# Fitting a helical minibinder to a Roadblock/LAMTOR2 domain

How do you cover a greasy patch of protein when polar groups crowd its edges? This site offers hydrocarbon side chains on helices and strands, interspersed with tyrosines and bordered by amides and charges. A binder has to bury the hydrocarbon without stranding a polar group that would rather be in water.

Our target is a Roadblock/LAMTOR2 domain-containing protein from an unclassified Amoebophrya, possibly just one domain of it. Every structure and binding effect we discuss is inferred by computation, and none is observed.

The target sequence: MAGGQTSDVESILKAYQTEYPTVIGYVLMNADGIPCKWDADHVSYDRAVMVSALMMDYVQNCKKSLRELIPGPESELQNVRLRTTDGVELVAISANEYTLVTMQNCTGMPWDFGEQEGGGGGAAPAEGGGS

The starting minibinder, 84 residues long: NREERDERDEEREEREEKKLMIPIYKFLITLLIDSNPDENREEREELKELSEKAANAGDDVEALEEVIEELKELLEELIEARRR

In silico complex, binder last:
């Protein structure tokens, strides 16, 4: 494809994670809910599959519900945001037959790569800032 | 004919690569917009317009390329504004 100056979608997300460390993982999936790219350093394949299947189903249900609640072309689903009590936010954005799901640590505190800490270290063993 | 199949596969891969870039740029732009939502209202409207343009592009490689370039420009604008 001409215009391949940003030829590696994983490179874009990795560069962004370096600039904004609150993004702690991502999964890209196709229209069937099958992961095609994911943040392998932080997200296992089994987790990527689970995230893809569950979030695709949720996004499709949100699209159906939105069309029934607010019919019309101006009320198309733009994104879905889920936030846990641990301060982890999942954002799903679909475009052009692909869906990106990102996982962000929204506790307001930076953390290192390595393991996910939902809620600022309250639940997991004290691995403290591992990367 | 293997050579003809290779060319079709390359065209398909290039098209799919462009499609994959759309949700990534939309995600990055959304993060920056939401970090300062009162000041980024115009950018939110621009993202909405570009999202519709991307959906309308379908499999049109040139249209996809145009939308991607516009998304990159919006992202760069938001990054520069944040650095000030």
């Amino acid at each position: 494809m001409a215009g391949g100056q940003t030829s590696d979608v994983e490179s874009i997300l990795k560069a962004y994670q370096t600039e904004y460390p609150t993004v702690i993982g991502y999964v890209l999936m196709n229209a069937d809910g099958i992961p095609c790219k994911w943040d392998a350093d932080h997200v296992s394949y089994d987790r990527a599959v689970m995230v893809s299947a569950l979030m695709m189903d949720y996004v499709q249900n949100c699209k159906k519900s939105l069309r029934e609640l607010i019919p019309g072309p101006e009320s198309e689903l733009q994104n879905v945001r889920l936030r846990t009590t641990d301060g982890v936010e999942l954002v799903a954005i679909s475009a052009n037959e692909y869906t990106l799901v990102t996982m962000q640590n929204c506790t307001g505190m930076p953390w290192d790569f390595g393991e996910q800490e939902g809620g600022g270290g309250g639940a997991a063993p004290a691995e403290g800032g591992g990367s | 004919n293997r050579e003809e199949r290779d060319e079709r596969d390359e065209e398909r891969e290039e098209r799919e690569e462009k499609k994959l870039m759309i949700p990534i740029y939309k995600f990055l732009i959304t993060l920056l917009i939401d970090s300062n939502p009162d000041e980024n209202r115009e950018e939110r409207e621009e993202l909405k317009e570009l999202s519709e343009k991307a959906a309308n592009a379908g499999d049109d490689v040139e249209a996809l390329e145009e939308v991607i370039e516009e998304l990159k420009e919006l992202l760069e604008e938001l990054i520069e504004a944040r650095r000030r």

The binder's first helix lays L20, I24, F27, L28 and L31 across the target's helical and strand surfaces. Its second helix reaches target N96, and its third reaches target Y20. We compare each candidate with the working design, meaning the best so far.

## R83L

The replacement R83L is predicted to diminish binding sharply. Binder R83, on the third helix, only grazes target E19, yet the leucine candidate has no reliable pose. Losing a positive charge near that glutamate may matter, though so faint a contact hardly explains so large an effect.

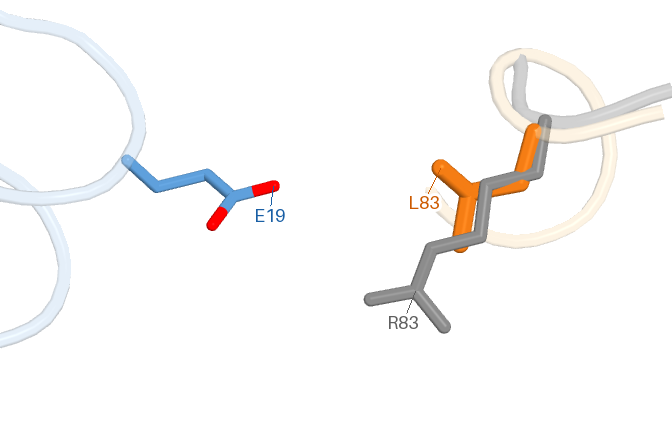
R83L is shown near target E19, with the candidate laid onto the earlier pose; in close-ups the old side chain is gray, the new one orange and target residues blue. Only one of the repeated predictions is pictured each time, with dashes for its possible hydrogen bonds; the discussion ignores those that don't recur across predictions.

## L28I

L28I comes out behind in the prediction. Binder L28, on the first helix, rests against target Y16; with isoleucine, the complex cannot be placed with confidence. These side chains are isomers that branch at different points, and the contacts leave the loss unexplained.

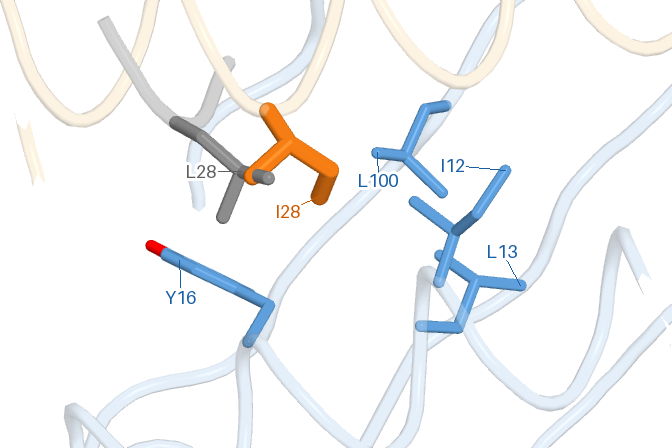
L28I is shown with target I12, L13, Y16 and L100.

## L28S

With L28S, predicted binding is essentially unchanged. Serine still touches target Y16 despite being small and polar, which suggests that leucine's bulk is dispensable here. We keep the starting design.

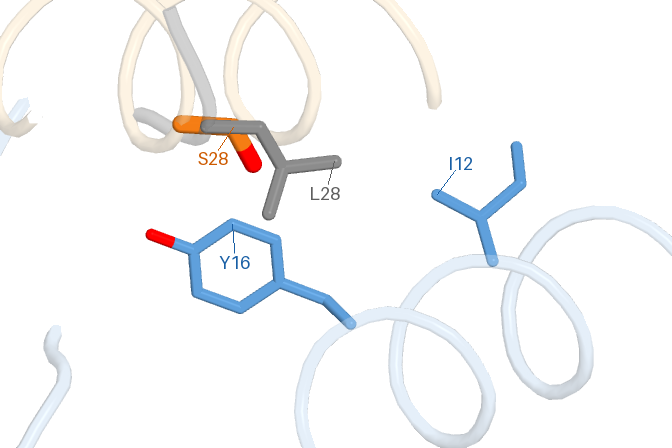
L28S appears beside target I12 and Y16.

## A54D

A54D is predicted to boost binding, and it gives us a new working design. On the binder's second helix, A54 hydrogen-bonds to target N96 through its backbone. Aspartate also bonds to N96, and its carboxylate is a natural partner for an amide.

The pose shifts as well. Binder E17 gains hydrogen bonds to target S7 and the D8 backbone, while binder E16 loses its bond to target Y98 and binder K19 its salt bridge to target E97. The benefit may therefore reflect the whole rearrangement.

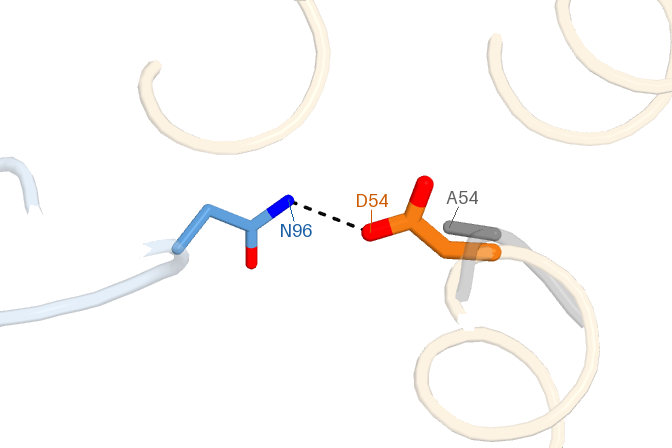
A54D is shown with target N96, the old binder laid onto the new pose.

## I79V

The I79V candidate falls far behind in the prediction. Binder I79, on the third helix, leans on target E19 and Y20, and with valine no dependable pose emerges. Valine is just one carbon smaller, and the contacts alone cannot account for the drop.

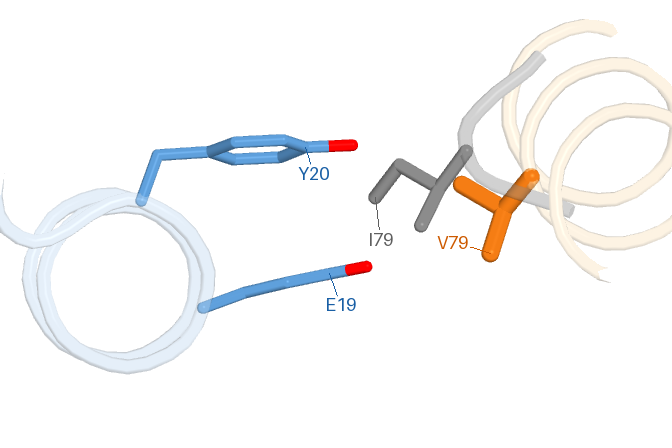
I79V appears next to target E19 and Y20.

## L31I, L32E, D34N and R83E

Together, L31I, L32E, D34N and R83E are predicted to diminish binding greatly. In the working design, L31 fits against target Y16, V91 and I93, and L32 against Y16 and Y20. Binder D34 hydrogen-bonds to target N79, and binder R83 now forms a salt bridge with target E19.

The candidate has no trustworthy pose. A carboxylate among aromatic rings and another facing a glutamate are both plausible liabilities, but we cannot single out a cause.

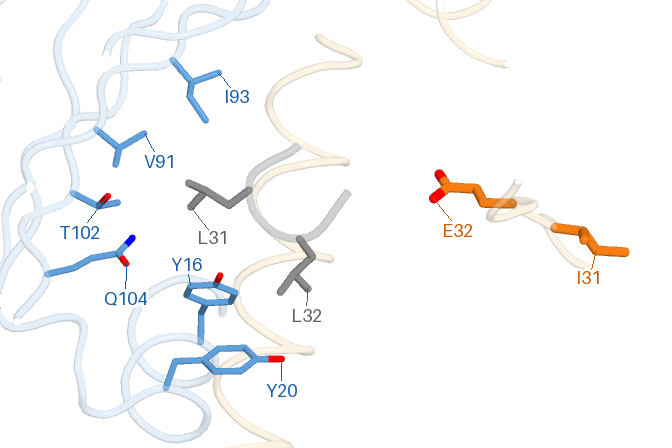
L32E and L31I, laid onto the earlier pose, are shown with target residues including Y16, Y20, V91 and I93.

## L31R

On its own, L31R comes out far behind in the prediction. Leucine spans the target's helical Y16 and its strand residues V91 and I93, whereas arginine yields no convincing pose. The likely difficulty is forcing a long, charged side chain into a largely nonpolar space.

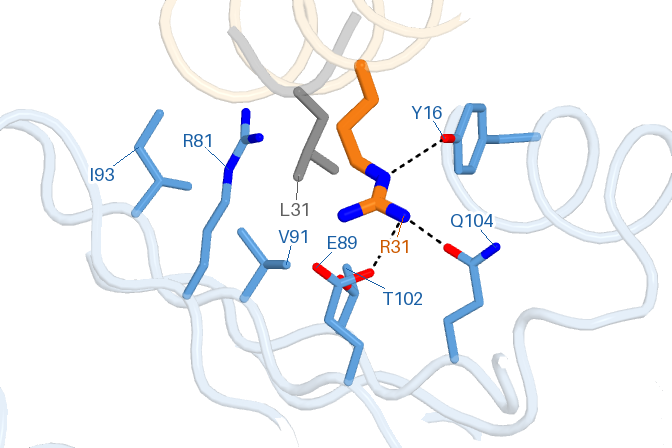
L31R is drawn among target residues including Y16, R81, V91 and I93.

## F27H

F27H is predicted to diminish binding. Binder F27 lies on the target's strands, touching L28, I93, A95, Y98 and L100, among others. Histidine sits toward V91 and T102 instead, hydrogen-bonding to T102 and the L100 backbone, while binder E17 loses its hold on target S7 and D8. Perhaps the new bonds cannot repay the cost of burying a polar ring.

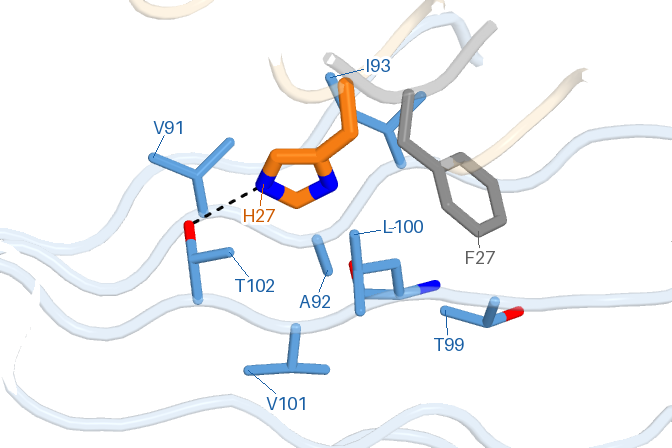
F27H is shown with target residues including V91, I93, L100 and T102.

## D54I

For D54I, the prediction is that binding diminishes steeply. The binder's aspartate hydrogen-bonds to target N96, which sits in a loop. An isoleucine side chain can make no such bond, and the candidate finds no secure pose. Presenting a bulky hydrocarbon to this polar edge may disturb the arrangement that arrived with aspartate, which we retain.

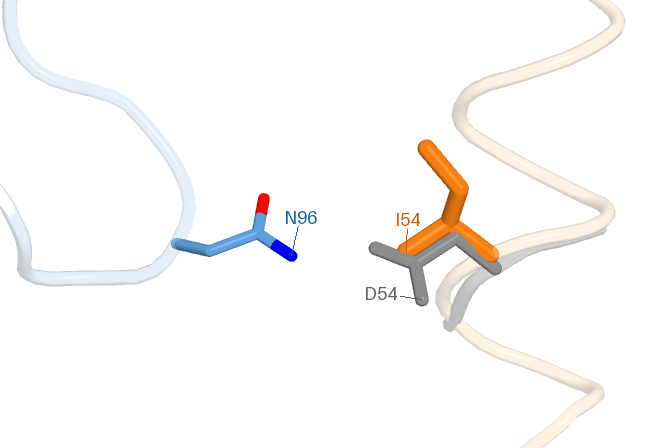
D54I is shown near target N96, with the candidate laid onto the earlier pose.

## F27M

F27M comes out ahead in the prediction and joins the working design. Methionine gives up phenylalanine's contact with target L28 but keeps I93, S94, A95, Y98, T99 and L100. A flexible, nonpolar chain may follow this surface more comfortably than either rigid ring.

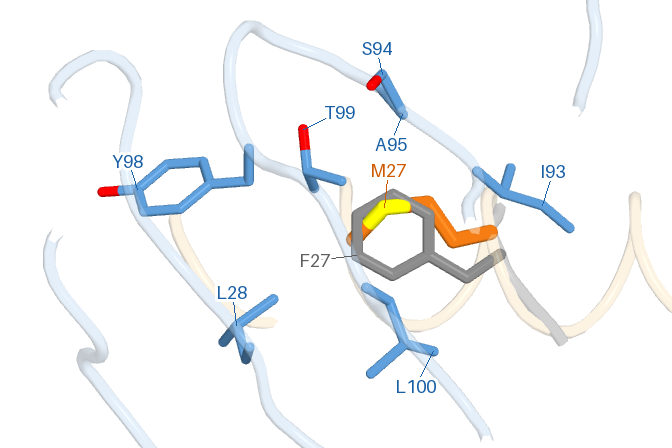
F27M is drawn with target residues including L28, I93, A95, Y98 and L100.

## I24V, L32I, L75F and R82S

The combination of I24V, L32I, L75F and R82S is predicted to boost binding, and we carry all four forward. On the binder's first helix, the smaller V24 lets go of target V9 but still nestles against I12, L13 and L28. Binder I32 meets target Y16 and Y20, just as leucine does.

On the third helix, L75 has no lasting contact with the target, whereas F75 reaches I12 and Y16. Binder R82 rests on target Y20, but S82 merely brushes E19 and Y20. Elsewhere, binder L31 slips off target V91, and binder I79 off target Y20. The added aromatic surface at 75 is an appealing explanation for the gain, although no candidate tests it alone.

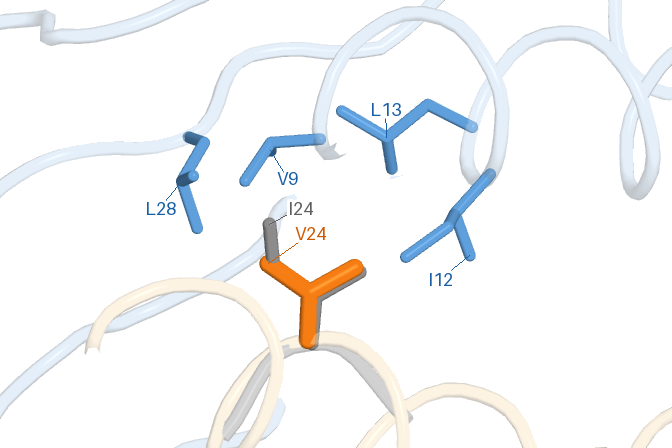
I24V is shown with target V9, I12, L13 and L28.

## P23T, L28I, D34E and I79V

With P23T, L28I, D34E and I79V, the candidate comes out ahead in the prediction and becomes the working design. Binder P23 touches target A95, N96 and Y98. Threonine keeps A95 and hydrogen-bonds to N96, while binder K26 loses its own bond to that residue. Binder L28, by now touching target I12, Y16 and L100, gives way to an isoleucine that meets only Y16. Position 34 stays at the fringe, near target Q78.

On the third helix, I79 touches only target E19, whereas V79 also lies against Y20 and bonds to it through the backbone. Binder F75 extends to target E19 and Y20, and binder L31 regains target V91.

Notice that L28I and I79V are each predicted to diminish binding when made alone in earlier designs. Their effects may depend on their neighbours, or the other replacements may outweigh them. We cannot divide the credit.

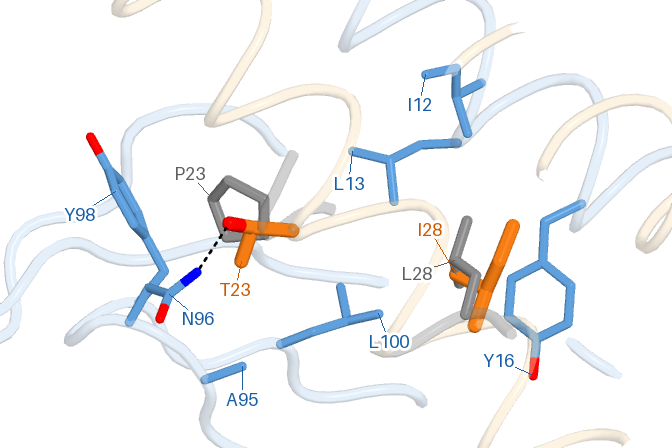
L28I and P23T are shown with target residues including I12, Y16, A95, N96 and Y98.

## Y25L

Y25L leaves predicted binding about level, so we keep tyrosine. Both side chains lie against target I12 from the binder's first helix. Nearby, binder T23 picks up target Y98 and binder V24 loses target I12. This contact seems content with nonpolar surface, without needing a ring or a hydroxyl.

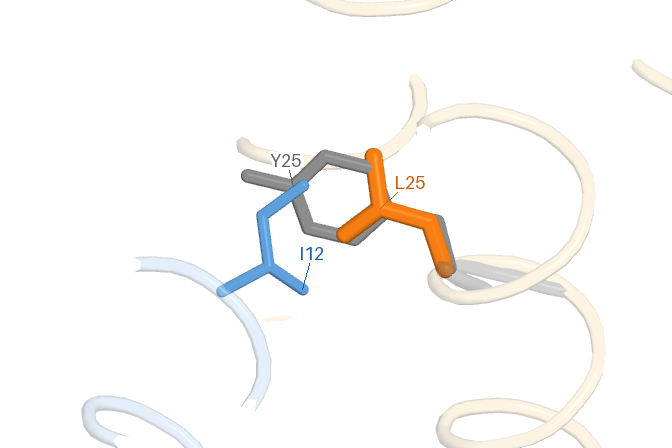
Y25L appears beside target I12.

## E17R

The prediction for E17R is effectively a tie. Binder E17, on the first helix, now sits close to the like charge of target D8, so we might expect a charge reversal to help. But arginine scarcely reaches D8 and forms no salt bridge. Water may screen the charges at this edge, and glutamate stays.

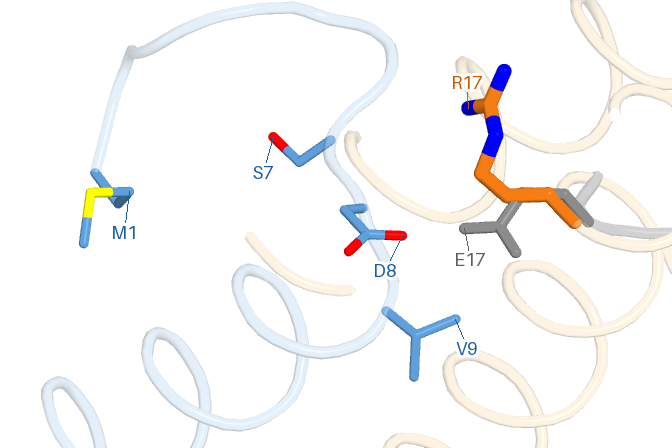
E17R is shown with target M1, S7, D8 and V9.

## V24G, Y25V, T30H and L31F

Made together, V24G, Y25V, T30H and L31F put the candidate far behind in the prediction. All four lie on the binder's first helix. In the working design, V24 covers target I12, L13 and L28, and Y25 touches I12. Binder T30 meets target Q78 and I93, and L31 meets N79, V91 and I93.

No credible pose remains. Glycine removes a packing side chain and tends to loosen a helix, while two new rings could crowd the target's strands. Any of these changes may contribute.

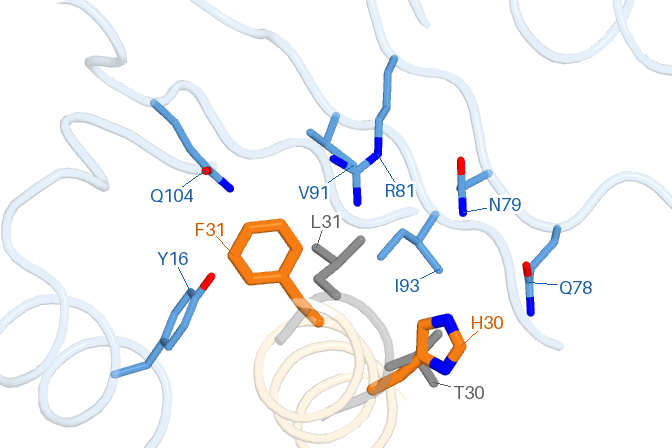
L31F and T30H are drawn with target residues including Y16, Q78, N79, V91 and I93.

## E17Y, T30F, E34L and V79P

The set E17Y, T30F, E34L and V79P is predicted to diminish binding. Binder Y17 exchanges the like-charge approach to target D8 for contacts with D8 and V9, including a hydrogen bond to the V9 backbone. F30 touches target Q78 and I93, as threonine does, and position 34 trades a faint contact with Q78 for one with N79.

The clearest losses are on the third helix. V79 lies against target E19 and Y20 and makes a backbone hydrogen bond to Y20, but proline hardly touches that tyrosine. Binder F75 also loses E19 and Y20, and binder L31 loses target V91. Proline may distort the helix, though its effect is not isolated.

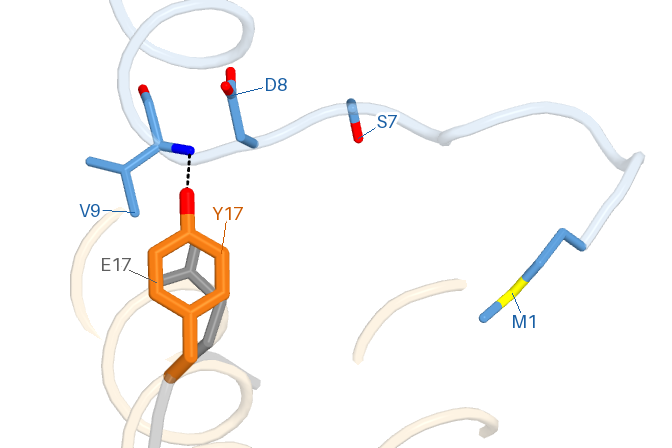
E17Y is shown with target M1, S7, D8 and V9.

## D9E, S35A, N56A and S82Q

D9E, S35A, N56A and S82Q make no appreciable difference to predicted binding. Binder positions 9, 35 and 56 have no persistent target contact before or after. Where S82 only skims target Y20, glutamine rests on it and hydrogen-bonds to both Y20 and the E19 backbone. Binder E17 also gains bonds to the backbone of target D8 and V9. Extra hydrogen bonds at the rim may simply replace bonds to water, and the working design stands.

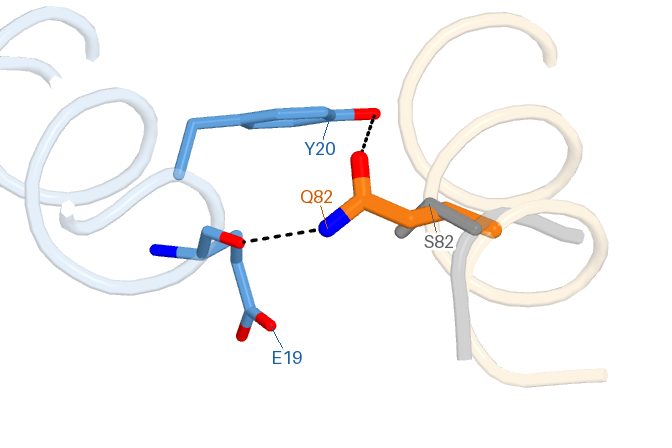
S82Q appears with target E19 and Y20.

## What the target asks of a binder

The best design overall carries P23T, I24V, F27M, L28I, L32I, D34E, A54D, L75F, I79V and R82S. It comes out far ahead of the start in the prediction, and its modelled interface is a confident one.

The final sequence: NREERDERDEEREEREEKKLMITVYKMIITLIIESNPDENREEREELKELSEKDANAGDDVEALEEVIEELKELFEELVEASRR

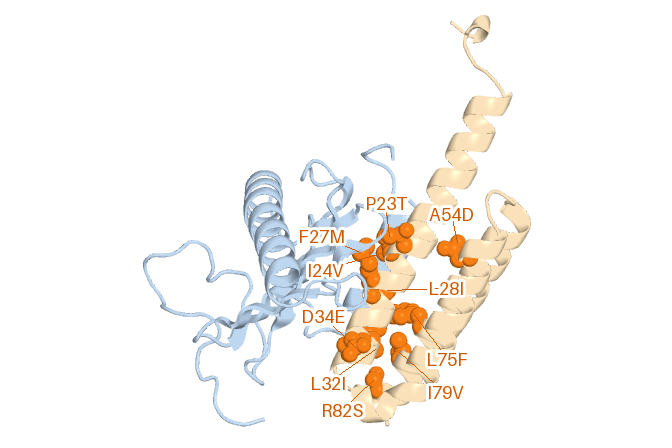
The whole final complex shows the target in pale blue and the binder in pale orange, with side chains that differ from the start as orange spheres.

The predictions favor a mostly nonpolar face on the binder's first helix. L20, M21, V24 and Y25 cover the region around target V9 and I12, with leucine serving equally well at 25. I28 and I32 meet target Y16. Against the target's strands, flexible methionine is favored at 27, and leucine is the safest choice at 31.

On the third helix, the predictions favor a design with F75 and V79 against target E19 and Y20, and with R83 supplying a positive partner for E19. Near target N96 they favor polar side chains: threonine at 23, which arrives with other replacements, and aspartate at 54, although that residue is not among the final design's main contacts.

They disfavor arginine at 31, histidine at 27, isoleucine at 54 and leucine at 83, along with the combinations that put glycine or proline into the contacting helices. Extra hydrogen bonds at the rim bring no predicted gain by themselves, and even a conservative replacement needs judging in the design that will carry it.